# Shaping a nanobody against a cyanobacterial NTF2-like domain

The surface this nanobody covered was a pair of strands and the loop between them, a patch where hydrophobic side chains lay among glutamates and small polar residues. It belonged to the target, an NTF2-like domain from Cyanophyceae. Every structure and every change in binding described here was predicted by computation, not measured.

Target sequence: MSANNKQLIKNWIEKKLQGQGNPLEDLDQQVVFFIPGASTNPIFGKFVGIEEVKRFLQLLQAKLLQEKVTQSFLIKDYIAEEKQVVVLLEETFIPEKEPSNVSFNHTAWVFKLNDEQKIVYLYCYDNTLVTSKVLE

Starting nanobody: QWQLVESGGGLVQAGGSLRLSCTASGFTFRNHIYGWYRQTAGNEREWVAFILSETVILYADSVKGRFTISRDNAKNTVYLQMNSLKPEDTAVYYCATIDRDDPDKKSWGQGTPVTVSS

Predicted starting complex, target first:
Amino acid sequence: MSANNKQLIKNWIEKKLQGQGNPLEDLDQQVVFFIPGASTNPIFGKFVGIEEVKRFLQLLQAKLLQEKVTQSFLIKDYIAEEKQVVVLLEETFIPEKEPSNVSFNHTAWVFKLNDEQKIVYLYCYDNTLVTSKVLE
Amino acid sequence: QWQLVESGGGLVQAGGSLRLSCTASGFTFRNHIYGWYRQTAGNEREWVAFILSETVILYADSVKGRFTISRDNAKNTVYLQMNSLKPEDTAVYYCATIDRDDPDKKSWGQGTPVTVSS
Repeated sequence: MSANNKQLIKNWIEKKLQGQGNPLEDLDQQVVFFIPGASTNPIFGKFVGIEEVKRFLQLLQAKLLQEKVTQSFLIKDYIAEEKQVVVLLEETFIPEKEPSNVSFNHTAWVFKLNDEQKIVYLYCYDNTLVTSKVLE
Repeated sequence: QWQLVESGGGLVQAGGSLRLSCTASGFTFRNHIYGWYRQTAGNEREWVAFILSETVILYADSVKGRFTISRDNAKNTVYLQMNSLKPEDTAVYYCATIDRDDPDKKSWGQGTPVTVSS
């Protein structure tokens, strides 16, 4: 079961990172994305249900475009046990106006799945100061 | 001990081409981000091209469509192919690197001069 859940999350990551397919179709209707950070920045918070998660994904994309920042990911590891998958990764934020001001974040995405192989939770753990400064 | 060595600069007529090379040694080539900068007399260095990976590449607007950055991991070398050169491309070109583990520190080569005559 955990090997199947790991593969599901690998596929979901590829959809998200490559812009291929619909990442919303693998989400449970009552999915929760928890993106901790200062409440003054709307990219942080608890997003409940498909529509709120959709708005979060759109907001993040819009902020990256507005700030002219290229985001890149390097996946370090997948750790799965039962219905939980942890993705360890490095996020890179590249300011297009001066790429030497690049920032790195070391991030864990913690997913929980249900018996129907749908994502029911995503919890993001990172250095929120890095994200806040890049996407002000 | 690490270093960056640029080569390939010289004198070329407008409309011509040059290929710059930057060879890295003394550190893990793949763990670094590479860029090319240029500097004219009396001005600050300005970035020209940046390569994070083979698929994540950025160019300054002034060189888009004319310059191409690439890397060869087997040779620990970064290239800048400069086509359709203009007199305003005249500058000293510097290879720069950023260590993913210490991104506040930038490292530079000694530079290779490029002169584009009209």

Residues are numbered sequentially along each chain, not by an antibody convention. In the starting model, all three of the nanobody's binding loops (CDR1, CDR2 and CDR3) met the target, while its framework residues Y37 and W47 hydrogen-bonded to the target's loop. Each trial applied mutations chosen by a script to the best design so far, the incumbent.

## Trial 1: L52I, I98Q and R100V

In CDR2, L52 rested on target T92 and I94. In CDR3, I98 touched target S100 and V102, while R100 formed a salt bridge with target E90 and lay against target F104. Mutating all three made predicted binding much weaker. The variant could not be placed reliably on the target. Valine cannot keep a salt bridge, but any of the mutations could have contributed.

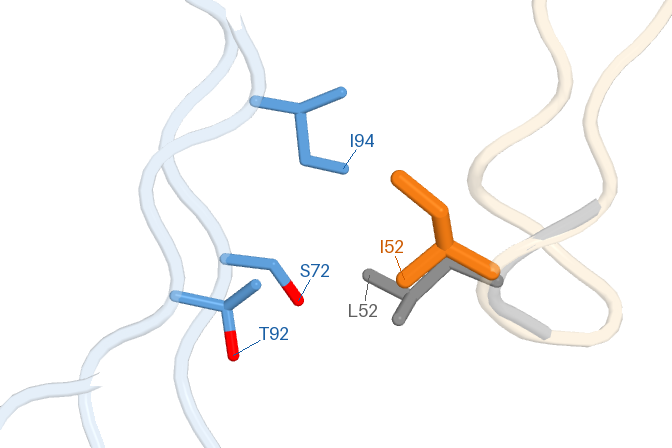
L52I overlaid on the earlier pose near target S72, T92 and I94, with the old side chain gray, the new one orange and target residues blue. Throughout, dashed lines are the polar contacts of just the one model drawn; a bond that most other predictions lack is treated as absent in the text.

## Trial 2: R30S, I33A and S53D

I33 in CDR1 leaned on target V102 and F104, whereas R30 in CDR1 and S53 in CDR2 had no stable partner. Predicted binding was about the same, and the incumbent stayed. Alanine lost the isoleucine's contacts, but binder F50 shifted from target S100 to I94, and binder L52 reached target F104, perhaps compensating.

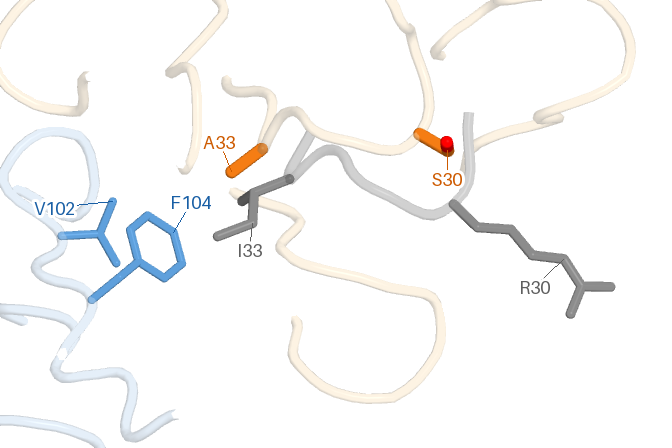
I33A and R30S, with target V102 and F104.

## Trial 3: D104N

This mutation removed a negative charge from CDR3, where D104 made no lasting contact with the target. It left predicted binding essentially unchanged and was not kept. The asparagine found no partner either, which probably explains the indifference.

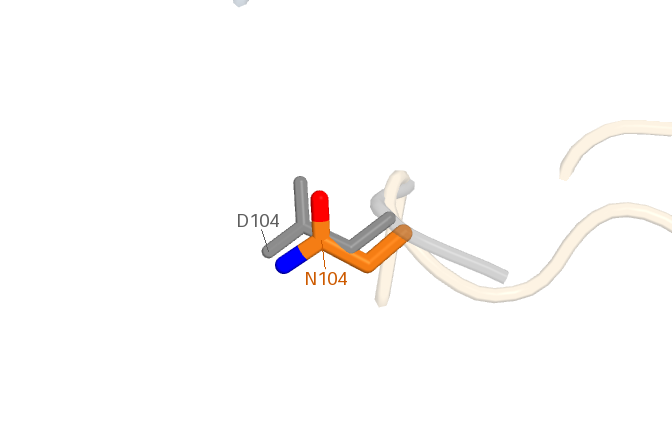
D104N, with no target residue close enough to draw.

## Trial 4: I33W, L52N and R100L

Binder I33 had touched target V102 and F104, binder L52 target T92 and I94, and binder R100 target E90 and F104. The variant's predicted binding was far weaker, and no dependable pose emerged. A bulky tryptophan, a polar replacement for leucine and the loss of a positive charge were all plausible causes.

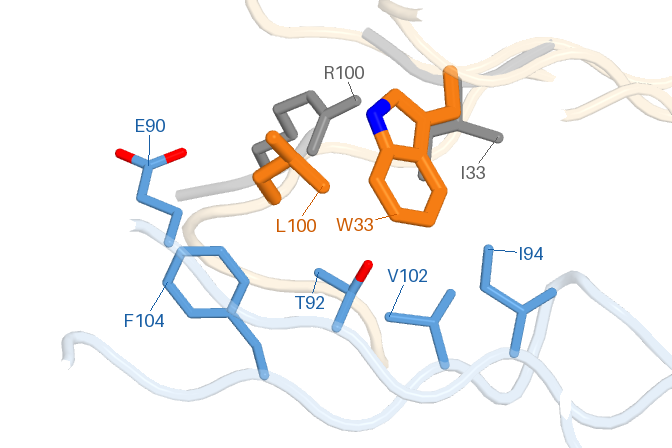
I33W and R100L, with target E90, T92, I94, V102 and F104.

## Trial 5: H32N, I33V and P103A

H32 in CDR1 had no regular contact, its neighbor I33 met target V102 and F104, and P103 in CDR3 also met target F104. Predicted binding held roughly level, so the starting design remained. Valine and alanine both still reached target F104, suggesting that smaller side chains could serve there, although binder L52 lost target T92 and binder K106 lost target S100.

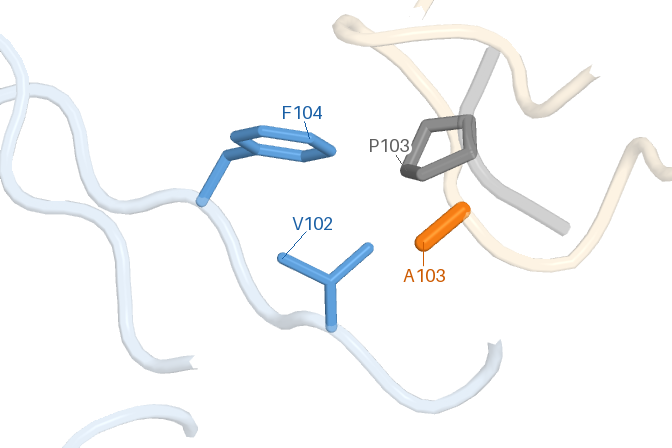
P103A beside target V102 and F104.

## Trial 6: L52T, I98Q and P103N

Polar residues replaced three nonpolar ones: L52 on target T92 and I94, I98 on target S100 and V102, and P103 on target F104. The result was much weaker predicted binding. With no trustworthy pose, the reason can only be inferred, but polar groups are costly to bury against hydrophobic side chains.

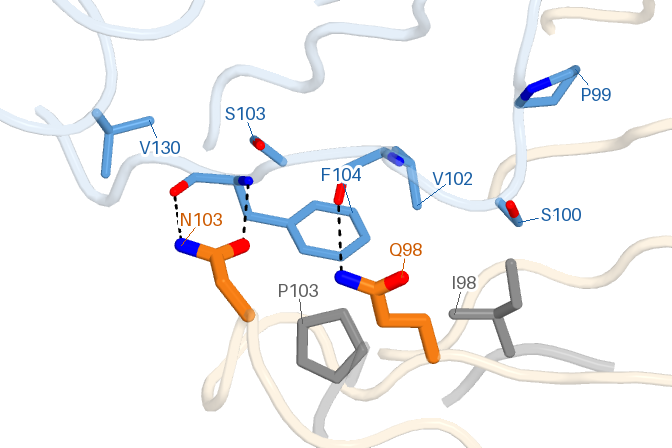
I98Q and P103N, with target P99, S100, V102, S103, F104 and V130.

## Trial 7: F50L, R100D and K106T

F50 in CDR2 lay against target P99 and S100. In CDR3, R100 engaged target E90 and F104, and K106 touched target S100. Predicted binding became far weaker, and the complex had no convincing arrangement. Aspartate may have repelled target E90, though the other two mutations could also have mattered.

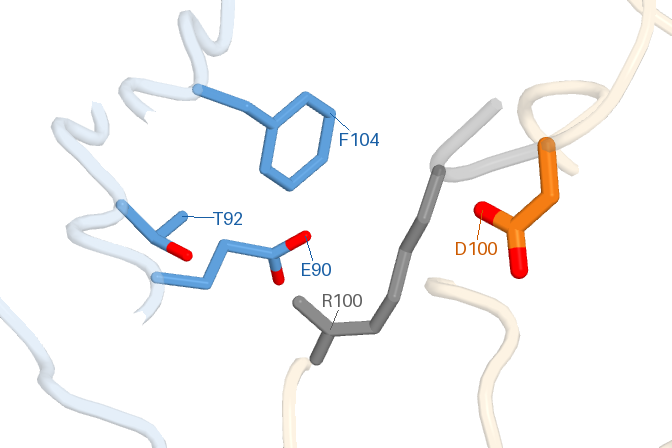
R100D overlaid on the earlier pose, with target E90, T92 and F104.

## Trial 8: F50L, V56I and K106E

Binder F50 covered target P99 and S100, binder K106 also met target S100, and V56 in CDR2 only grazed target T70, S72 and I94. Binding was predicted to be much weaker. No reliable contacts could be read. Since binder R100 was intact, the lost aromatic ring or the reversed charge near the target's acidic loop may have been responsible.

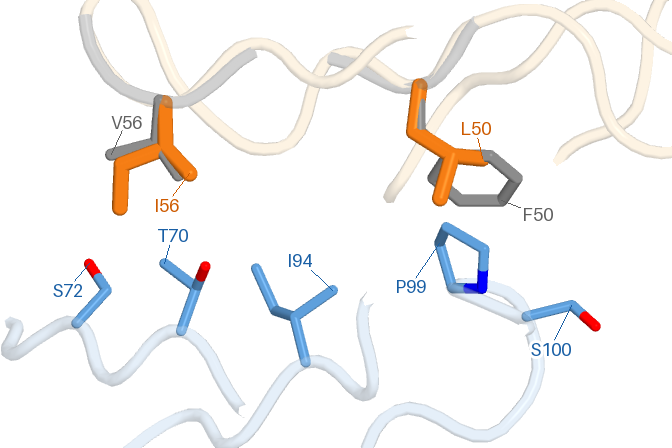
V56I and F50L overlaid on the earlier pose, with target T70, S72, I94, P99 and S100.

## Trial 9: I33P

Proline replaced the CDR1 isoleucine that sat against target V102 and F104. Predicted binding was stronger, and this variant became the incumbent.

P33 kept the contact with target F104. Binder F50 exchanged target S100 for the more hydrophobic I94 and V102, and binder L52 gained target F104. Alanine and valine at this position had brought no gain, albeit alongside other mutations, so proline's constrained backbone may have counted for more than its small size.

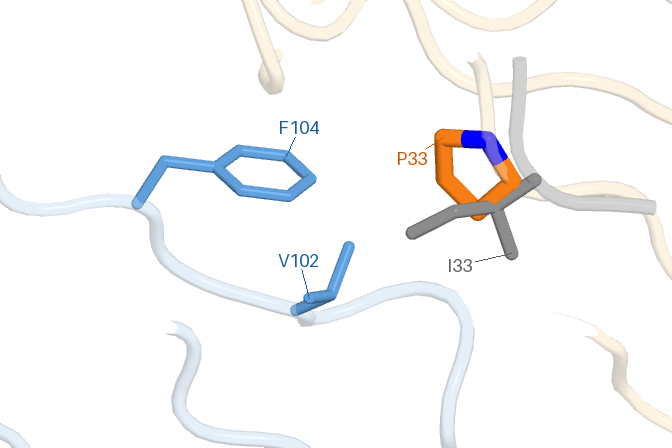
I33P beside target V102 and F104.

## Trial 10: D104N

With P33 in place, binder D104 still had no consistent target contact. Swapping it for asparagine made no appreciable difference to predicted binding, and the incumbent stood. The new side chain likewise stayed out of the interface.

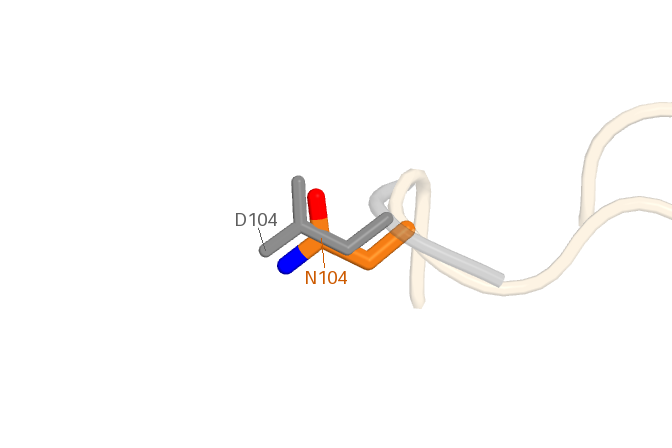
D104N, with no target residue within drawing distance.

## Trial 11: S53N, L58R and D104N

L58 in CDR2 rested on target I94 and E96, while binder S53 and D104 had no settled partners. Together, the mutations left predicted binding far weaker.

R58 formed a salt bridge with target E96 and touched target P99. However, binder Y37 lost its hydrogen bond to target E98, binder W47 lost its bond to the backbone of target K97, and binder L52 left target I94. These losses may have outweighed the new contacts, which included a hydrogen bond from binder R100 to target T92. Neither asparagine engaged the target.

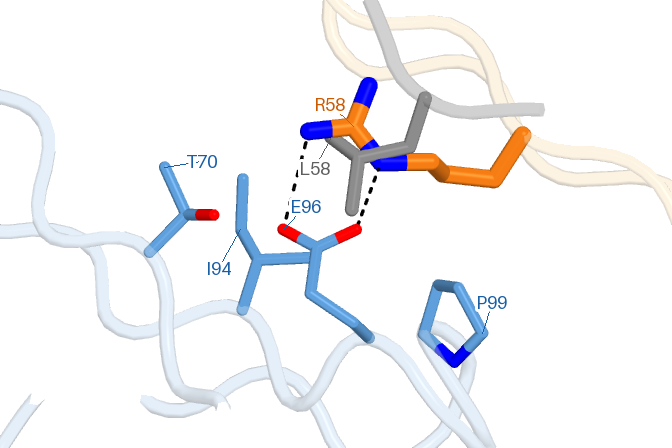
L58R with target T70, I94, E96 and P99.

## Trial 12: V56L

Binder V56 just brushed target T70, S72 and I94. Lengthening it to leucine gave weaker predicted binding. L56 settled against target S72 and I94, but among other shifts, binder F50 slipped from target I94 and V102 back to S100. The larger side chain seemed to compete with F50, undoing part of the packing that came with P33.

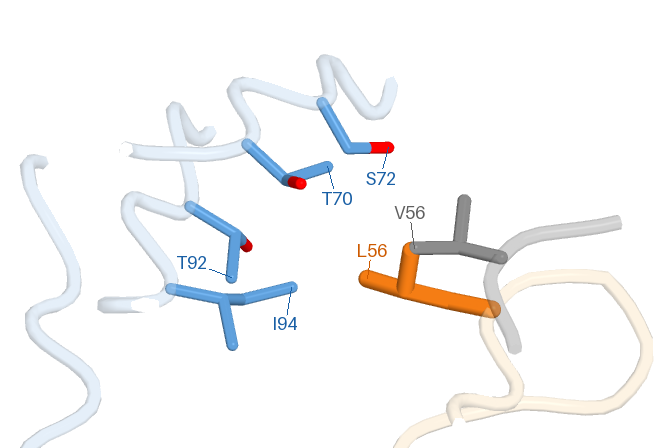
V56L with target T70, S72, T92 and I94.

## Trial 13: F50L, L52T and P103V

In the incumbent, F50 covered target I94, P99 and V102, L52 covered target T92, I94 and F104, and P103 touched target F104. Much weaker predicted binding followed their replacement. The pose was uncertain, but shrinking two CDR2 side chains probably left the target's hydrophobic patch poorly covered.

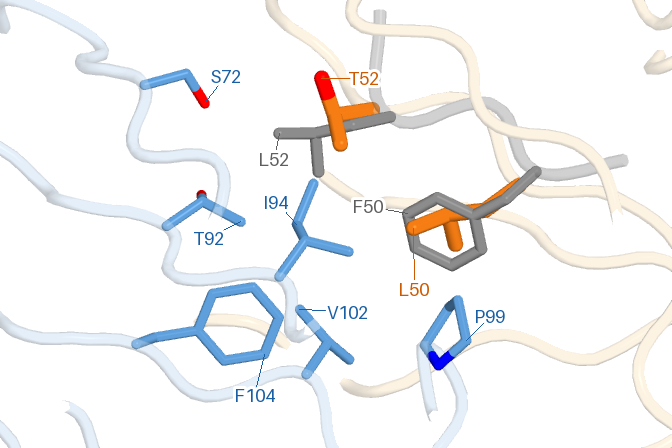
L52T and F50L, with target S72, T92, I94, P99, V102 and F104.

## Trial 14: P33I, L58F and D104N

Binder P33, on target F104, reverted to isoleucine. Binder L58, on target I94 and E96, became aromatic, and the unengaged D104 became neutral. Predicted binding came out far weaker.

I33 touched target F104, and F58 reached target T70, I94 and P99. Binder F50 lost target I94 and V102, consistent with removing the proline, and binder Y37 lost its hydrogen bond to target E98. The reversion and the new ring may both have played a part.

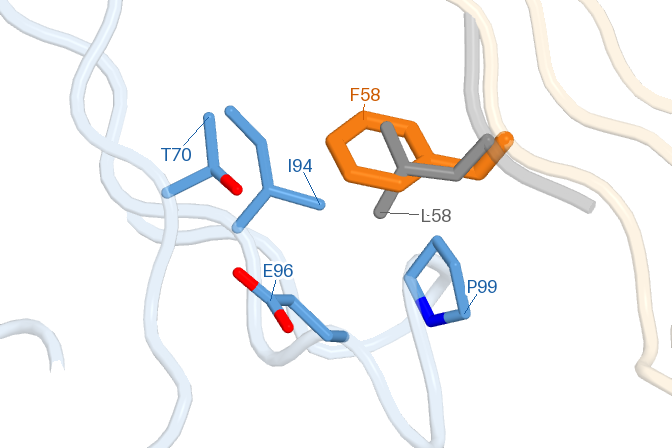
L58F with target T70, I94, E96 and P99.

## Trial 15: F50L, V56H and D99I

Binder F50 sat on target I94, P99 and V102. Binder V56 skimmed target T70, S72 and I94, and D99 in CDR3 skimmed target F104. This combination was predicted to bind much more weakly and yielded no clear pose. Every variant carrying F50L had fared similarly, which suggested a need for the ring, although that mutation was never tested alone.

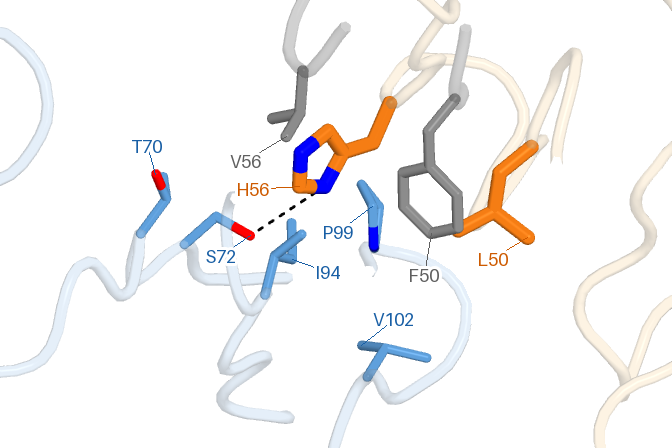
F50L and V56H, with target T70, S72, I94, P99 and V102.

## Trial 16: L58R, P103G and D104N

Binder L58 lay on target I94 and E96, binder P103 lay on target F104, and binder D104 had no stable contact. Predicted binding grew stronger, and all three mutations passed into the new incumbent.

R58 again paired with target E96 and touched target P99. G103 made no lasting contact, but binder N104 now nestled against target S103 and F104 and hydrogen-bonded to the latter's backbone. Binder Y37 kept its bond to target E98, although binder W47 lost its bond to target K97 and binder L52 left target T92 and I94.

Trial 11 had also combined L58R and D104N, with S53N in place of P103G. Flexible glycine may have let CDR3 bring the asparagine to the target, but the absence of S53N could also explain some of the difference.

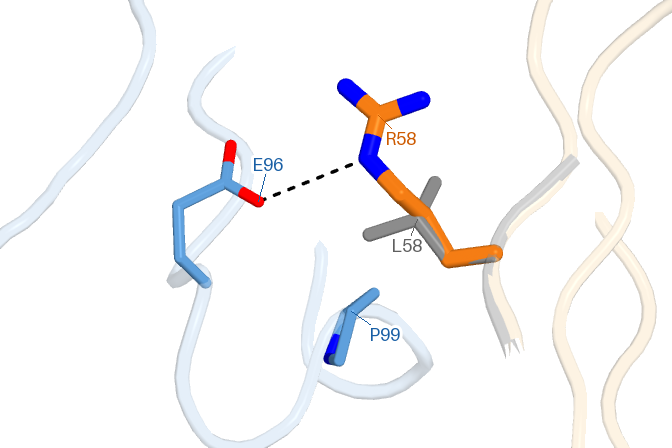
L58R near target E96 and P99, with the old binder overlaid on the new pose.

## Trial 17: F50S, R100N and N104F

Binder F50 spanned target I94, P99, S100 and V102. Binder R100 engaged target E90 and F104 and made a backbone hydrogen bond with target H106, while binder N104 held target S103 and F104. Replacing them made predicted binding far weaker, with no credible pose. The mutations removed an aromatic ring, a positive charge and a hydrogen-bonding amide from those sites, so the cause was probably shared.

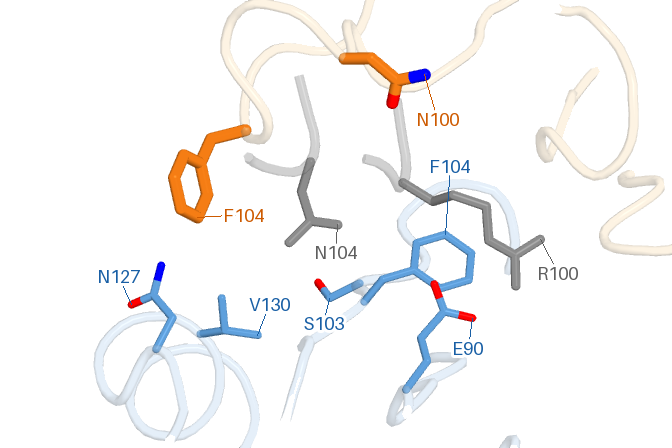
R100N and N104F overlaid on the earlier pose, with target E90, S103, F104, N127 and V130.

## What this target wants from a binder

The best design came from trial 16 and carried I33P, L58R, P103G and D104N. Its predicted binding was far stronger than that of the starting nanobody, and its interface was modelled with confidence.

Final nanobody: QWQLVESGGGLVQAGGSLRLSCTASGFTFRNHPYGWYRQTAGNEREWVAFILSETVIRYADSVKGRFTISRDNAKNTVYLQMNSLKPEDTAVYYCATIDRDDGNKKSWGQGTPVTVSS

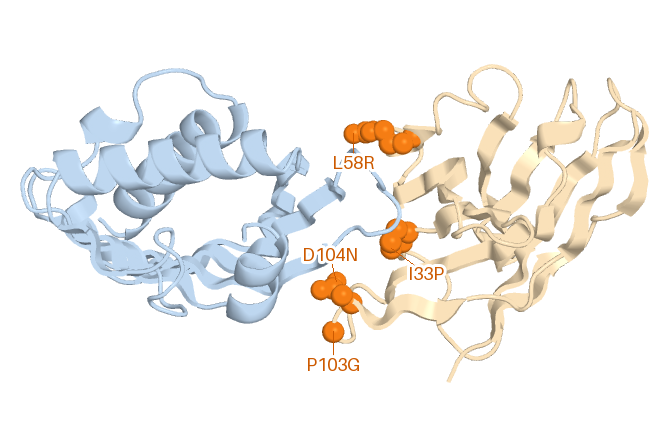
The final complex, with the target pale blue, the binder pale orange and side chains that differ from the start as orange spheres.

The predictions favor a hydrophobic center over target I94, P99, V102 and F104. In the binder, that means an aromatic F50, a compact, rigid P33, and nonpolar L52 and I98. The evidence for proline came from a single mutation, while the other preferences were inferred from combinations.

Around that center, they favor positive side chains facing the target's glutamates: in the final model, binder R100 paired with target E90, binder R58 with target E96, and binder K106 with target E98. Framework Y37, W47 and A49, none of them mutated, hydrogen-bonded to the target's loop. In CDR3, an asparagine at 104 reached the target's backbone only in the design with glycine at 103.

The predictions argue against shrinking binder F50, making positions 52 and 98 polar, removing the positive charge at 100 or 106, or enlarging V56. They also favor judging a new contact by what happens around it, since added packing and even an added salt bridge accompanied weaker predicted binding when neighboring contacts gave way.